Nanobody mutations at an arginine-bearing face of a Bacteriovorax Hpt domain

An arginine on one helix of the target, an Hpt domain-containing protein from Bacteriovorax, stood within reach of two binding loops of the starting nanobody. Around it lay more charged side chains, several hydrophobic ones and the target's N-terminal tail. All structures and effects of mutations described here were computed, not measured.

Target sequence: MEIMKDQQIVYLSRRQAEVAQLKESLAKDDFEFSQVVGHRLKGHGETFGFPQISALGVSLETAAKDRNMEKLKEIVKTLDDMVEENIRLINA

Starting nanobody, numbered sequentially along the chain: EVKLVESGGGLVQPGGSLRLSCAASGSIYLLNAMGWYRQTPGKQRDLVADIKIRGSTNYGDSVKGRFTISRDNTKNTVYLQMNSLKPEDTAVYYCYGEDFDDNKYWGQGTQVTVSS

The two are predicted to dock like this:
Amino acid sequence: MEIMKDQQIVYLSRRQAEVAQLKESLAKDDFEFSQVVGHRLKGHGETFGFPQISALGVSLETAAKDRNMEKLKEIVKTLDDMVEENIRLINA
Amino acid sequence: EVKLVESGGGLVQPGGSLRLSCAASGSIYLLNAMGWYRQTPGKQRDLVADIKIRGSTNYGDSVKGRFTISRDNTKNTVYLQMNSLKPEDTAVYYCYGEDFDDNKYWGQGTQVTVSS
């Protein structure tokens, strides 16, 4: 199945907003939000052509279940950088 | 924001056919699932059919074998072919959609009336 470039742009834009929400949730020690987001990323990243986002989703869900704040912050940073880079590449 | 717009409802005789369409309008976004529910006065909305982005389908028991759901992912549009219509199929048919972030969308509904 083919995913259109414009659909990928909207997807990545939604991920930017989601990263901001993740940072906010971690500042409040809210692990449940990270677990939910991780599960969703796992399920849809590859569908939109971003298999590394799916992989980060697996890692995020696991770290959230473990309540591992240090790992969660690392994963969110990696996701943030990855989303930003893919936006640059798709607009190039 | 995503908005669902139904078309194709109307009046048809028993044994007849109708084809419903529902398009997602607004921003260009892909829905994980699209489908149809129907409702008669005083009852809850019942699943008629849904179809996932990868093509898997689910049908309500009363319509299985008579109705066929399909989708065009490039147009973000779902279709319901309704054959062998019966008076008990009379209802308001609502387009339904769910995106990849678990947001749910409903159309305004289109009346289907099966009567002699």

That arginine was the target's Arg14. The binder's CDR1 lay along the same helix, CDR2 touched the tail, and CDR3 brought aspartates up to the target's Arg14, Arg15 and Arg40. Every mutation was made in the binder, on the current lead, meaning the best design up to that point.

Trial 1 was Tyr29→Phe in CDR1, where the tyrosine rested against the target's Val10, Tyr11 and Arg14. The variant was predicted to perform like the current lead, which stayed in place. The phenylalanine only grazed the target's Gln7, and the binder's Ile28 and Asn73 each lost a contact, so the tyrosine's interactions were apparently dispensable.

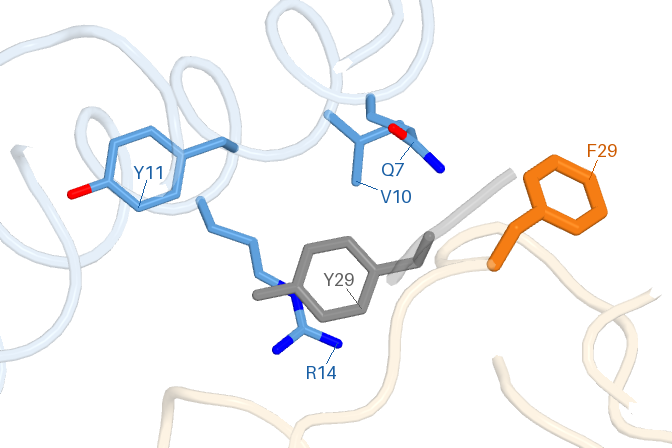
Tyr29→Phe with the target's Gln7, Val10, Tyr11 and Arg14, showing the old side chain in gray, the new one in orange and target residues in blue. In every panel, a dashed line is a polar contact in that particular model; some don't hold up in repeat predictions, and the text doesn't count them.

Trial 2, Asp102→Leu, replaced a CDR3 aspartate that formed a salt bridge with the target's Arg40. Predicted affinity sank far below the current lead's, and the variant could not be placed reliably on the target. A bulky hydrocarbon may have been a poor neighbour for that charged side chain.

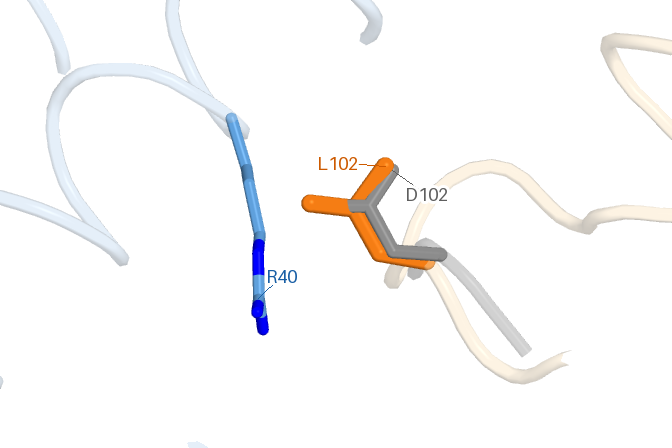
Asp102→Leu beside the target's Arg40.

Trial 3 was Tyr29→Phe + Asp101→Asn. The tyrosine touched the target's Val10, Tyr11 and Arg14, while the CDR3 aspartate bridged to Arg14 and Arg15, close to the like-charged Glu18. The pair sharply lowered predicted affinity and left the binding mode uncertain. Since Tyr29→Phe alone had been neutral, the lost negative charge was the likelier cause.

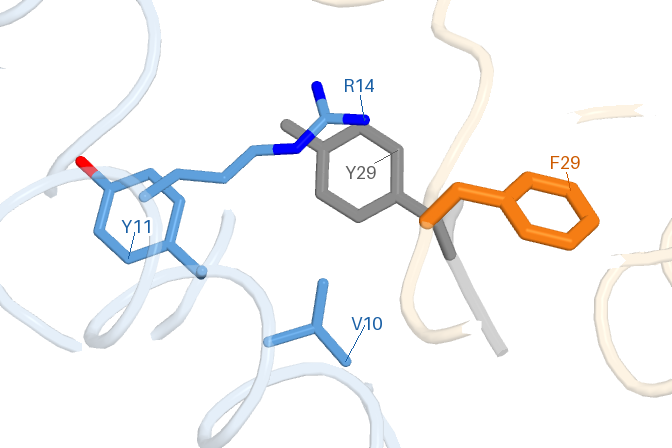
Tyr29→Phe, with the variant overlaid on the earlier design's pose, near the target's Val10, Tyr11 and Arg14.

Trial 4 was Arg54→Ser + Asp99→Glu. The CDR2 arginine just brushed the target's Thr47, and the CDR3 aspartate paired with Arg14. This binder badly underperformed the current lead in the prediction, with no dependable placement. Glutamate keeps the charge but reaches farther, which may have mattered, though the two mutations could not be separated.

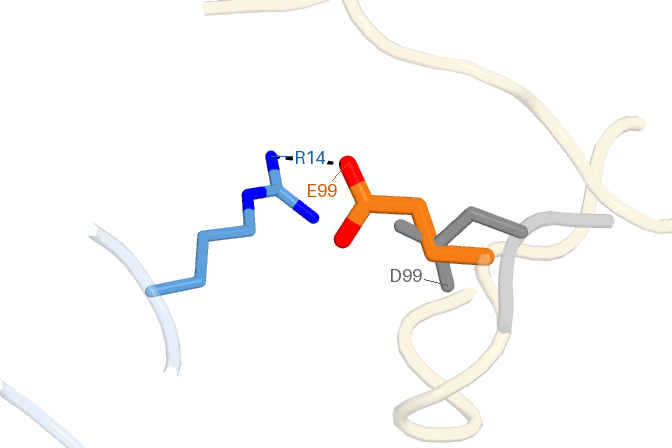
Asp99→Glu beside the target's Arg14.

Trial 5, Asn103→Glu, changed a CDR3 residue in marginal contact with the target's Arg14. Predicted affinity stayed about level, and the mutation was not kept. The binder's Ile28 picked up the target's Val10, but the glutamate found no lasting partner, probably sitting too far out for its charge to help.

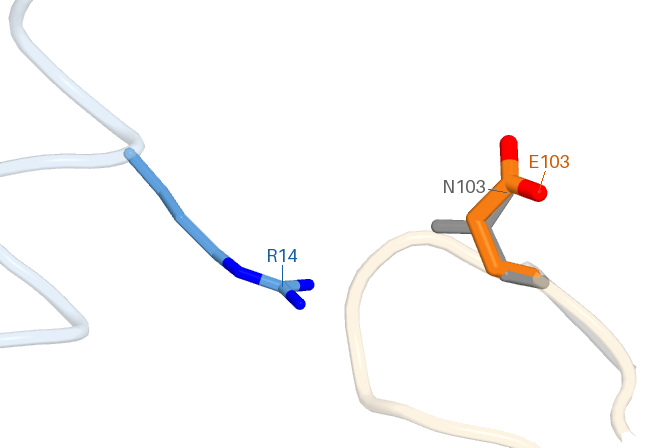
Asn103→Glu near the target's Arg14.

Trial 6 was Ile53→Leu + Phe100→Glu. The CDR2 isoleucine touched the target's Met1, and the CDR3 phenylalanine lay against His44, Thr47 and Phe48. Introducing the pair raised predicted affinity, and this design became the current lead.

The binder shifted on the target. Its Glu100 formed salt bridges with the target's Arg14 and Arg15 and lay along Tyr11, His44 and Phe48, while its Leu53 covered Thr47 and Phe48. The binder's Asp99 and Asp101 let go of Arg14, and CDR1 gained contacts with the target's Ile3, Gln7 and Val10. Plausibly the glutamate suited the arginines while the leucine took over the phenylalanine's hydrophobic role, but neither was tested alone.

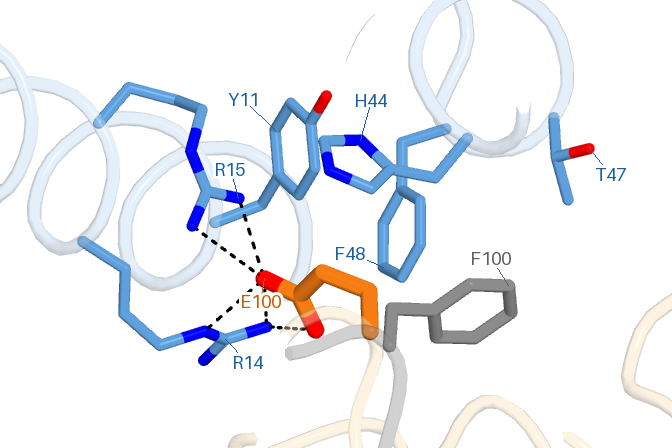
Phe100→Glu among the target's Tyr11, Arg14, Arg15, His44, Thr47 and Phe48.

Trial 7 was Tyr29→Glu + Leu30→Ser in CDR1. The tyrosine now touched the target's Val10 and Arg14, and the leucine sat among Ile3, Gln7 and Phe48. The variant was predicted to do far worse than the current lead, and no trustworthy complex emerged. Two polar replacements probably left too little hydrophobic surface against this patch.

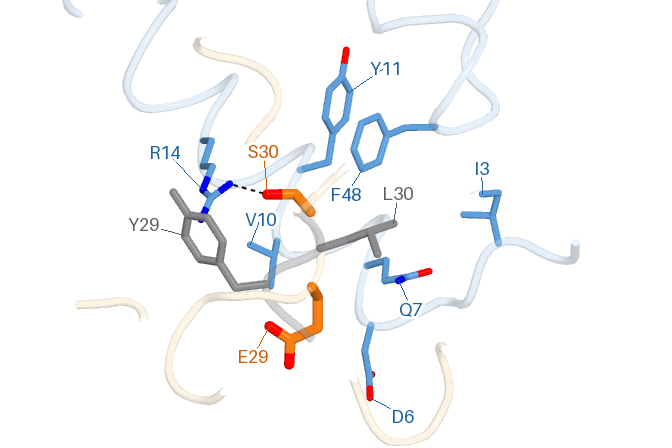
Tyr29→Glu + Leu30→Ser near the target's Ile3, Gln7, Val10, Arg14 and Phe48.

Trial 8 was Asp101→Asn alone, at an aspartate still bridging to the target's Arg15 near Glu18. Predicted affinity fell far below the current lead's. The salt bridge gave way to a backbone hydrogen bond with the target's Arg40, and the binder's Asp99 regained Arg14. Asparagine has nearly the same shape, so the charge seemed to matter, despite the acidic neighbour.

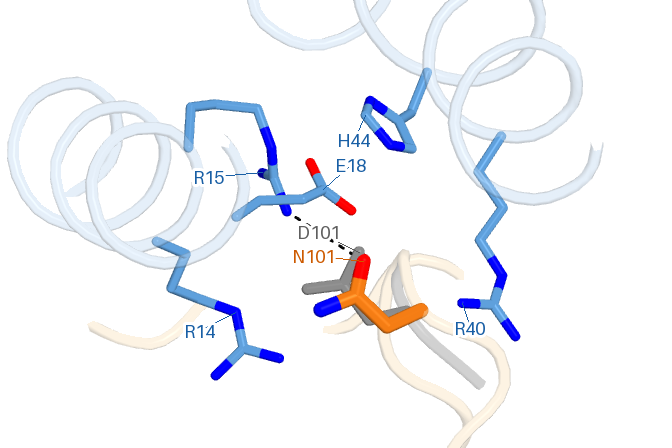
Asp101→Asn with the target's Arg14, Arg15, Glu18, Arg40 and His44.

Trial 9 was Leu30→Ala + Asp102→Asn. The leucine contacted the target's Ile3, Gln7 and Phe48, and the aspartate paired with Arg40. Together the mutations greatly lowered predicted affinity. Alanine no longer reached Ile3, asparagine kept only a hydrogen bond to Arg40, and the binder's Ser27 lost its backbone hydrogen bond to Gln7. Thinner hydrophobic packing was a plausible cause, though not an isolated one.

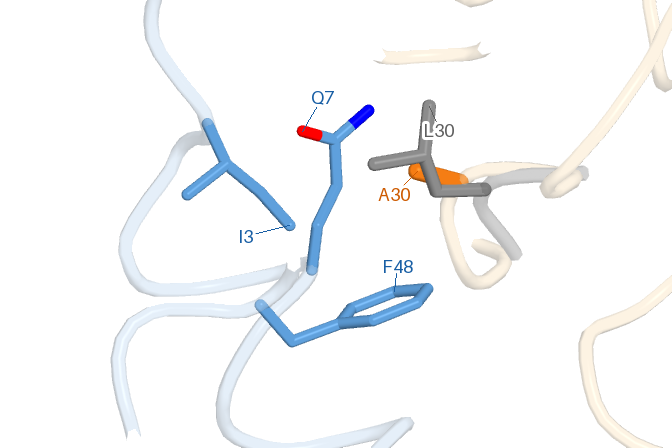
Leu30→Ala with the target's Ile3, Gln7 and Phe48.

Trial 10 was Ile28→Ser + Asp102→Gly. The CDR1 isoleucine leaned on the target's Asp6 and Val10, and the aspartate still paired with Arg40. This binder was predicted to outperform the current lead and replaced it. Ser28 hydrogen-bonded to Asp6, a natural partner for a hydroxyl, while Gly102 made no persistent contact. The Arg40 salt bridge was evidently not essential, although either mutation could have supplied the gain.

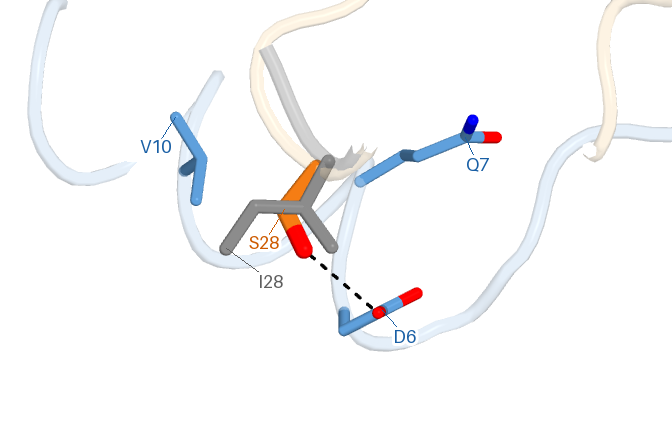
Ile28→Ser with the target's Asp6, Gln7 and Val10.

Trial 11, Leu30→Gln, changed only the leucine among the target's Ile3, Gln7 and Phe48. Predicted affinity dropped far below the current lead's, and the binder's position became uncertain. Glutamine is similar in size, so its polar amide probably fitted poorly between the target's hydrophobic side chains.

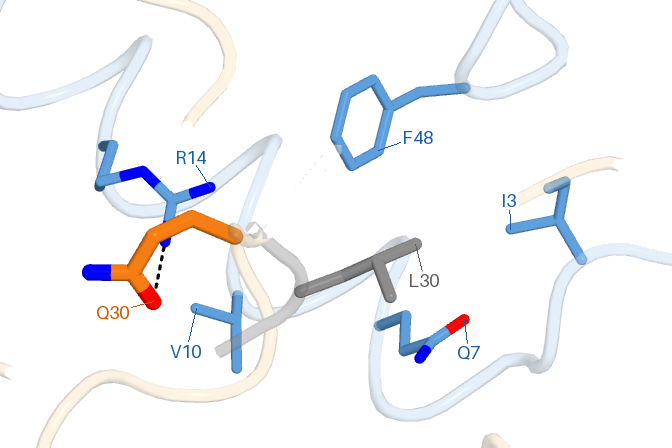
Leu30→Gln near the target's Ile3, Gln7, Val10, Arg14 and Phe48.

Trial 12 was Leu53→Phe, at the CDR2 leucine covering the target's Thr47 and Phe48. The mutation cut predicted affinity steeply and yielded no reliable complex. Both side chains are hydrophobic, which suggested that the ring was too large or rigid for the space.

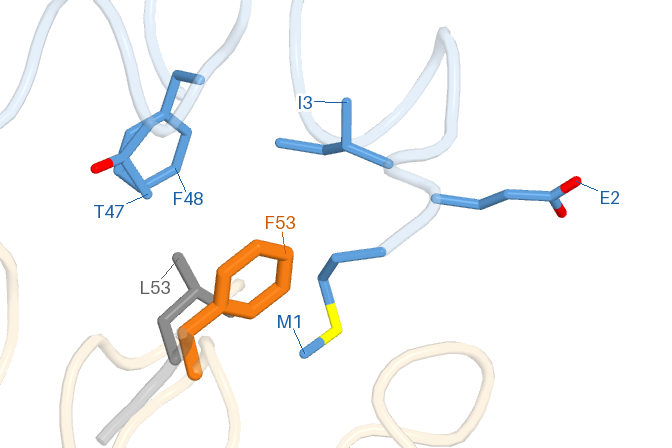
Leu53→Phe near the target's Met1, Glu2, Ile3, Thr47 and Phe48.

Trial 13 was Ser27→Tyr + Asp101→Glu. The CDR1 serine had a backbone hydrogen bond to the target's Gln7, and the aspartate had its Arg15 salt bridge and a backbone hydrogen bond to Arg40. The variant was predicted to trail the current lead by a wide margin and found no clear binding mode. The bulky ring or the longer acid near the target's Glu18 could have been responsible.

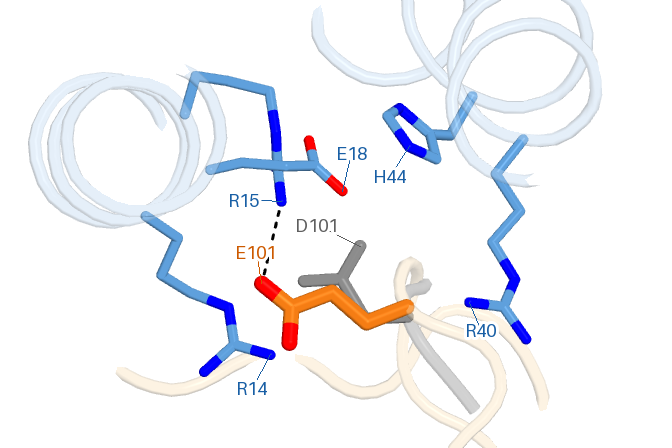
Asp101→Glu with the target's Arg14, Arg15, Glu18, Arg40 and His44.

Trial 14 was Ser28→Tyr + Leu30→Val. The serine hydrogen-bonded to the target's Asp6, and the leucine touched Ile3, Gln7 and Phe48. Predicted affinity ended up far beneath the current lead's, without a credible placement. Tyrosine may have crowded the helix, or valine may have been too short to fill the leucine's space.

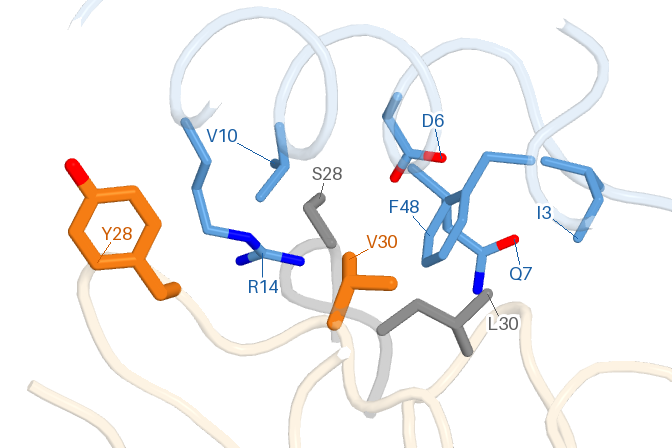
Ser28→Tyr + Leu30→Val near the target's Ile3, Asp6, Gln7, Val10, Arg14 and Phe48.

Trial 15 was Leu53→Gly + Arg54→Lys. The leucine lay on the target's Thr47 and Phe48, and the arginine by now touched and hydrogen-bonded to Thr47. These mutations greatly reduced predicted affinity and left the complex ill-defined. Glycine removes the hydrophobic side chain and lysine offers fewer hydrogen-bond donors, so either may have loosened CDR2.

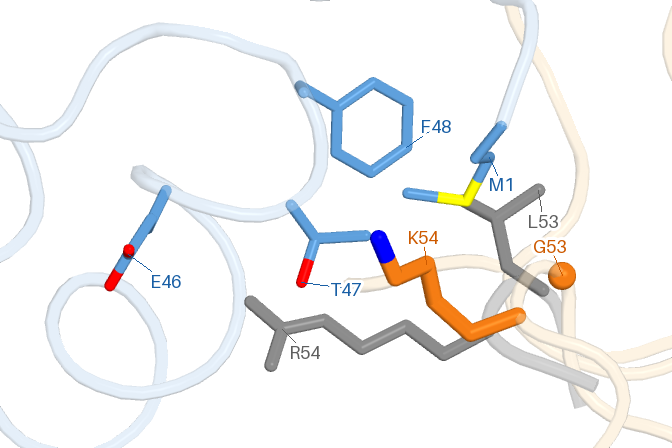
Leu53→Gly + Arg54→Lys, with the variant overlaid on the earlier design's pose, near the target's Met1, Glu46, Thr47 and Phe48.

Trial 16, Tyr29→Leu, replaced the ring lying against the target's Val10 and Arg14. The variant was predicted to beat the current lead and took its place. Leucine kept both contacts. The binder's Ser28 gained the target's Gln7, Leu53 gained Met1 and Asp99 regained Arg14, while Ser27 lost its hydrogen bond. A smaller aliphatic side chain may have let the loops settle more snugly.

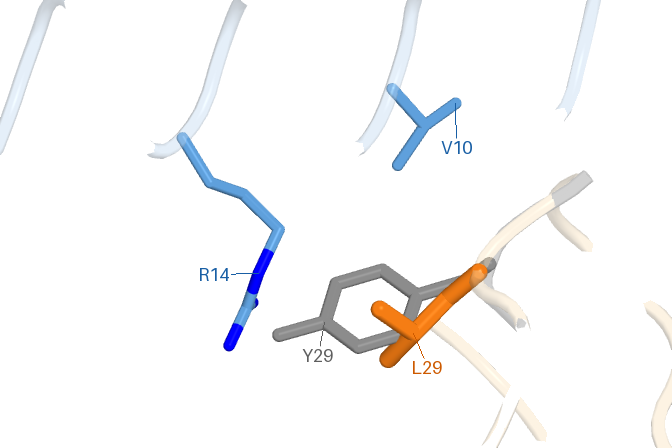
Tyr29→Leu with the target's Val10 and Arg14.

Trial 17 was Ser28→Gly, at the serine that hydrogen-bonded to the target's Asp6 and touched Gln7. Predicted affinity slid far below the current lead's. Glycine merely skimmed Gln7 and Val10, so the lost hydrogen bond, perhaps along with a floppier loop, probably explained the drop.

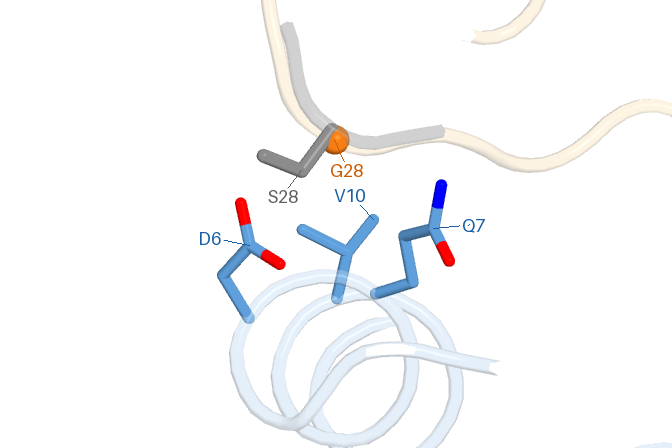
Ser28→Gly with the target's Asp6, Gln7 and Val10.

The best design overall came from trial 16 and carried Ile28→Ser + Tyr29→Leu + Ile53→Leu + Phe100→Glu + Asp102→Gly. It was predicted to bind far better than the starting nanobody, with a confidently modelled interface.

Final sequence: EVKLVESGGGLVQPGGSLRLSCAASGSSLLLNAMGWYRQTPGKQRDLVADIKLRGSTNYGDSVKGRFTISRDNTKNTVYLQMNSLKPEDTAVYYCYGEDEDGNKYWGQGTQVTVSS

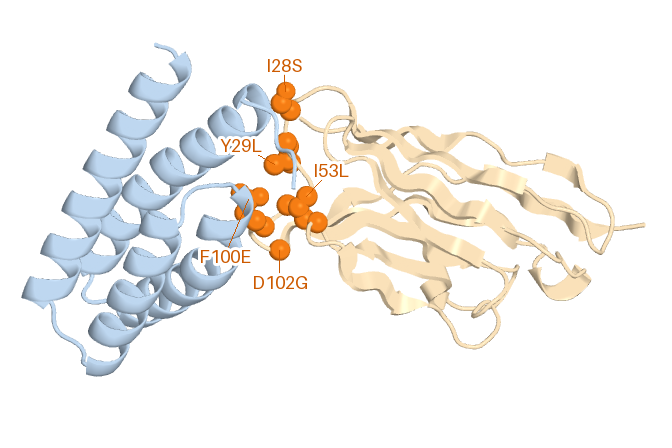
The whole final complex, with the target in pale blue, the binder in pale orange and side chains that differ from the start as orange spheres.

Against this target, the predictions favored acids facing the arginine pair and medium-sized aliphatic side chains on the neighbouring hydrophobic surface. The binder's Asp99, Glu100 and Asp101 all met the target's Arg14, and the latter two also met Arg15. Leucines suited binder position 29 against Val10 and Arg14, position 30 against Ile3, Gln7 and Phe48, and position 53 against Met1, Thr47 and Phe48. Position 28 favored a small hydrogen-bond donor for the target's Asp6. The binder's Arg54 and framework residues Asn73 and Thr74 added contacts that were never tested singly.

The clearest things to avoid, by these predictions, were neutralizing the binder's Asp101, a polar side chain at position 30, phenylalanine at 53, glycine at 28 and leucine at 102. Shortening Leu30 and lengthening Asp99 or Asp101 also looked unfavorable, though only in paired mutations. An extra acid at position 103 brought no predicted benefit, and the salt bridge to the target's Arg40 could be given up.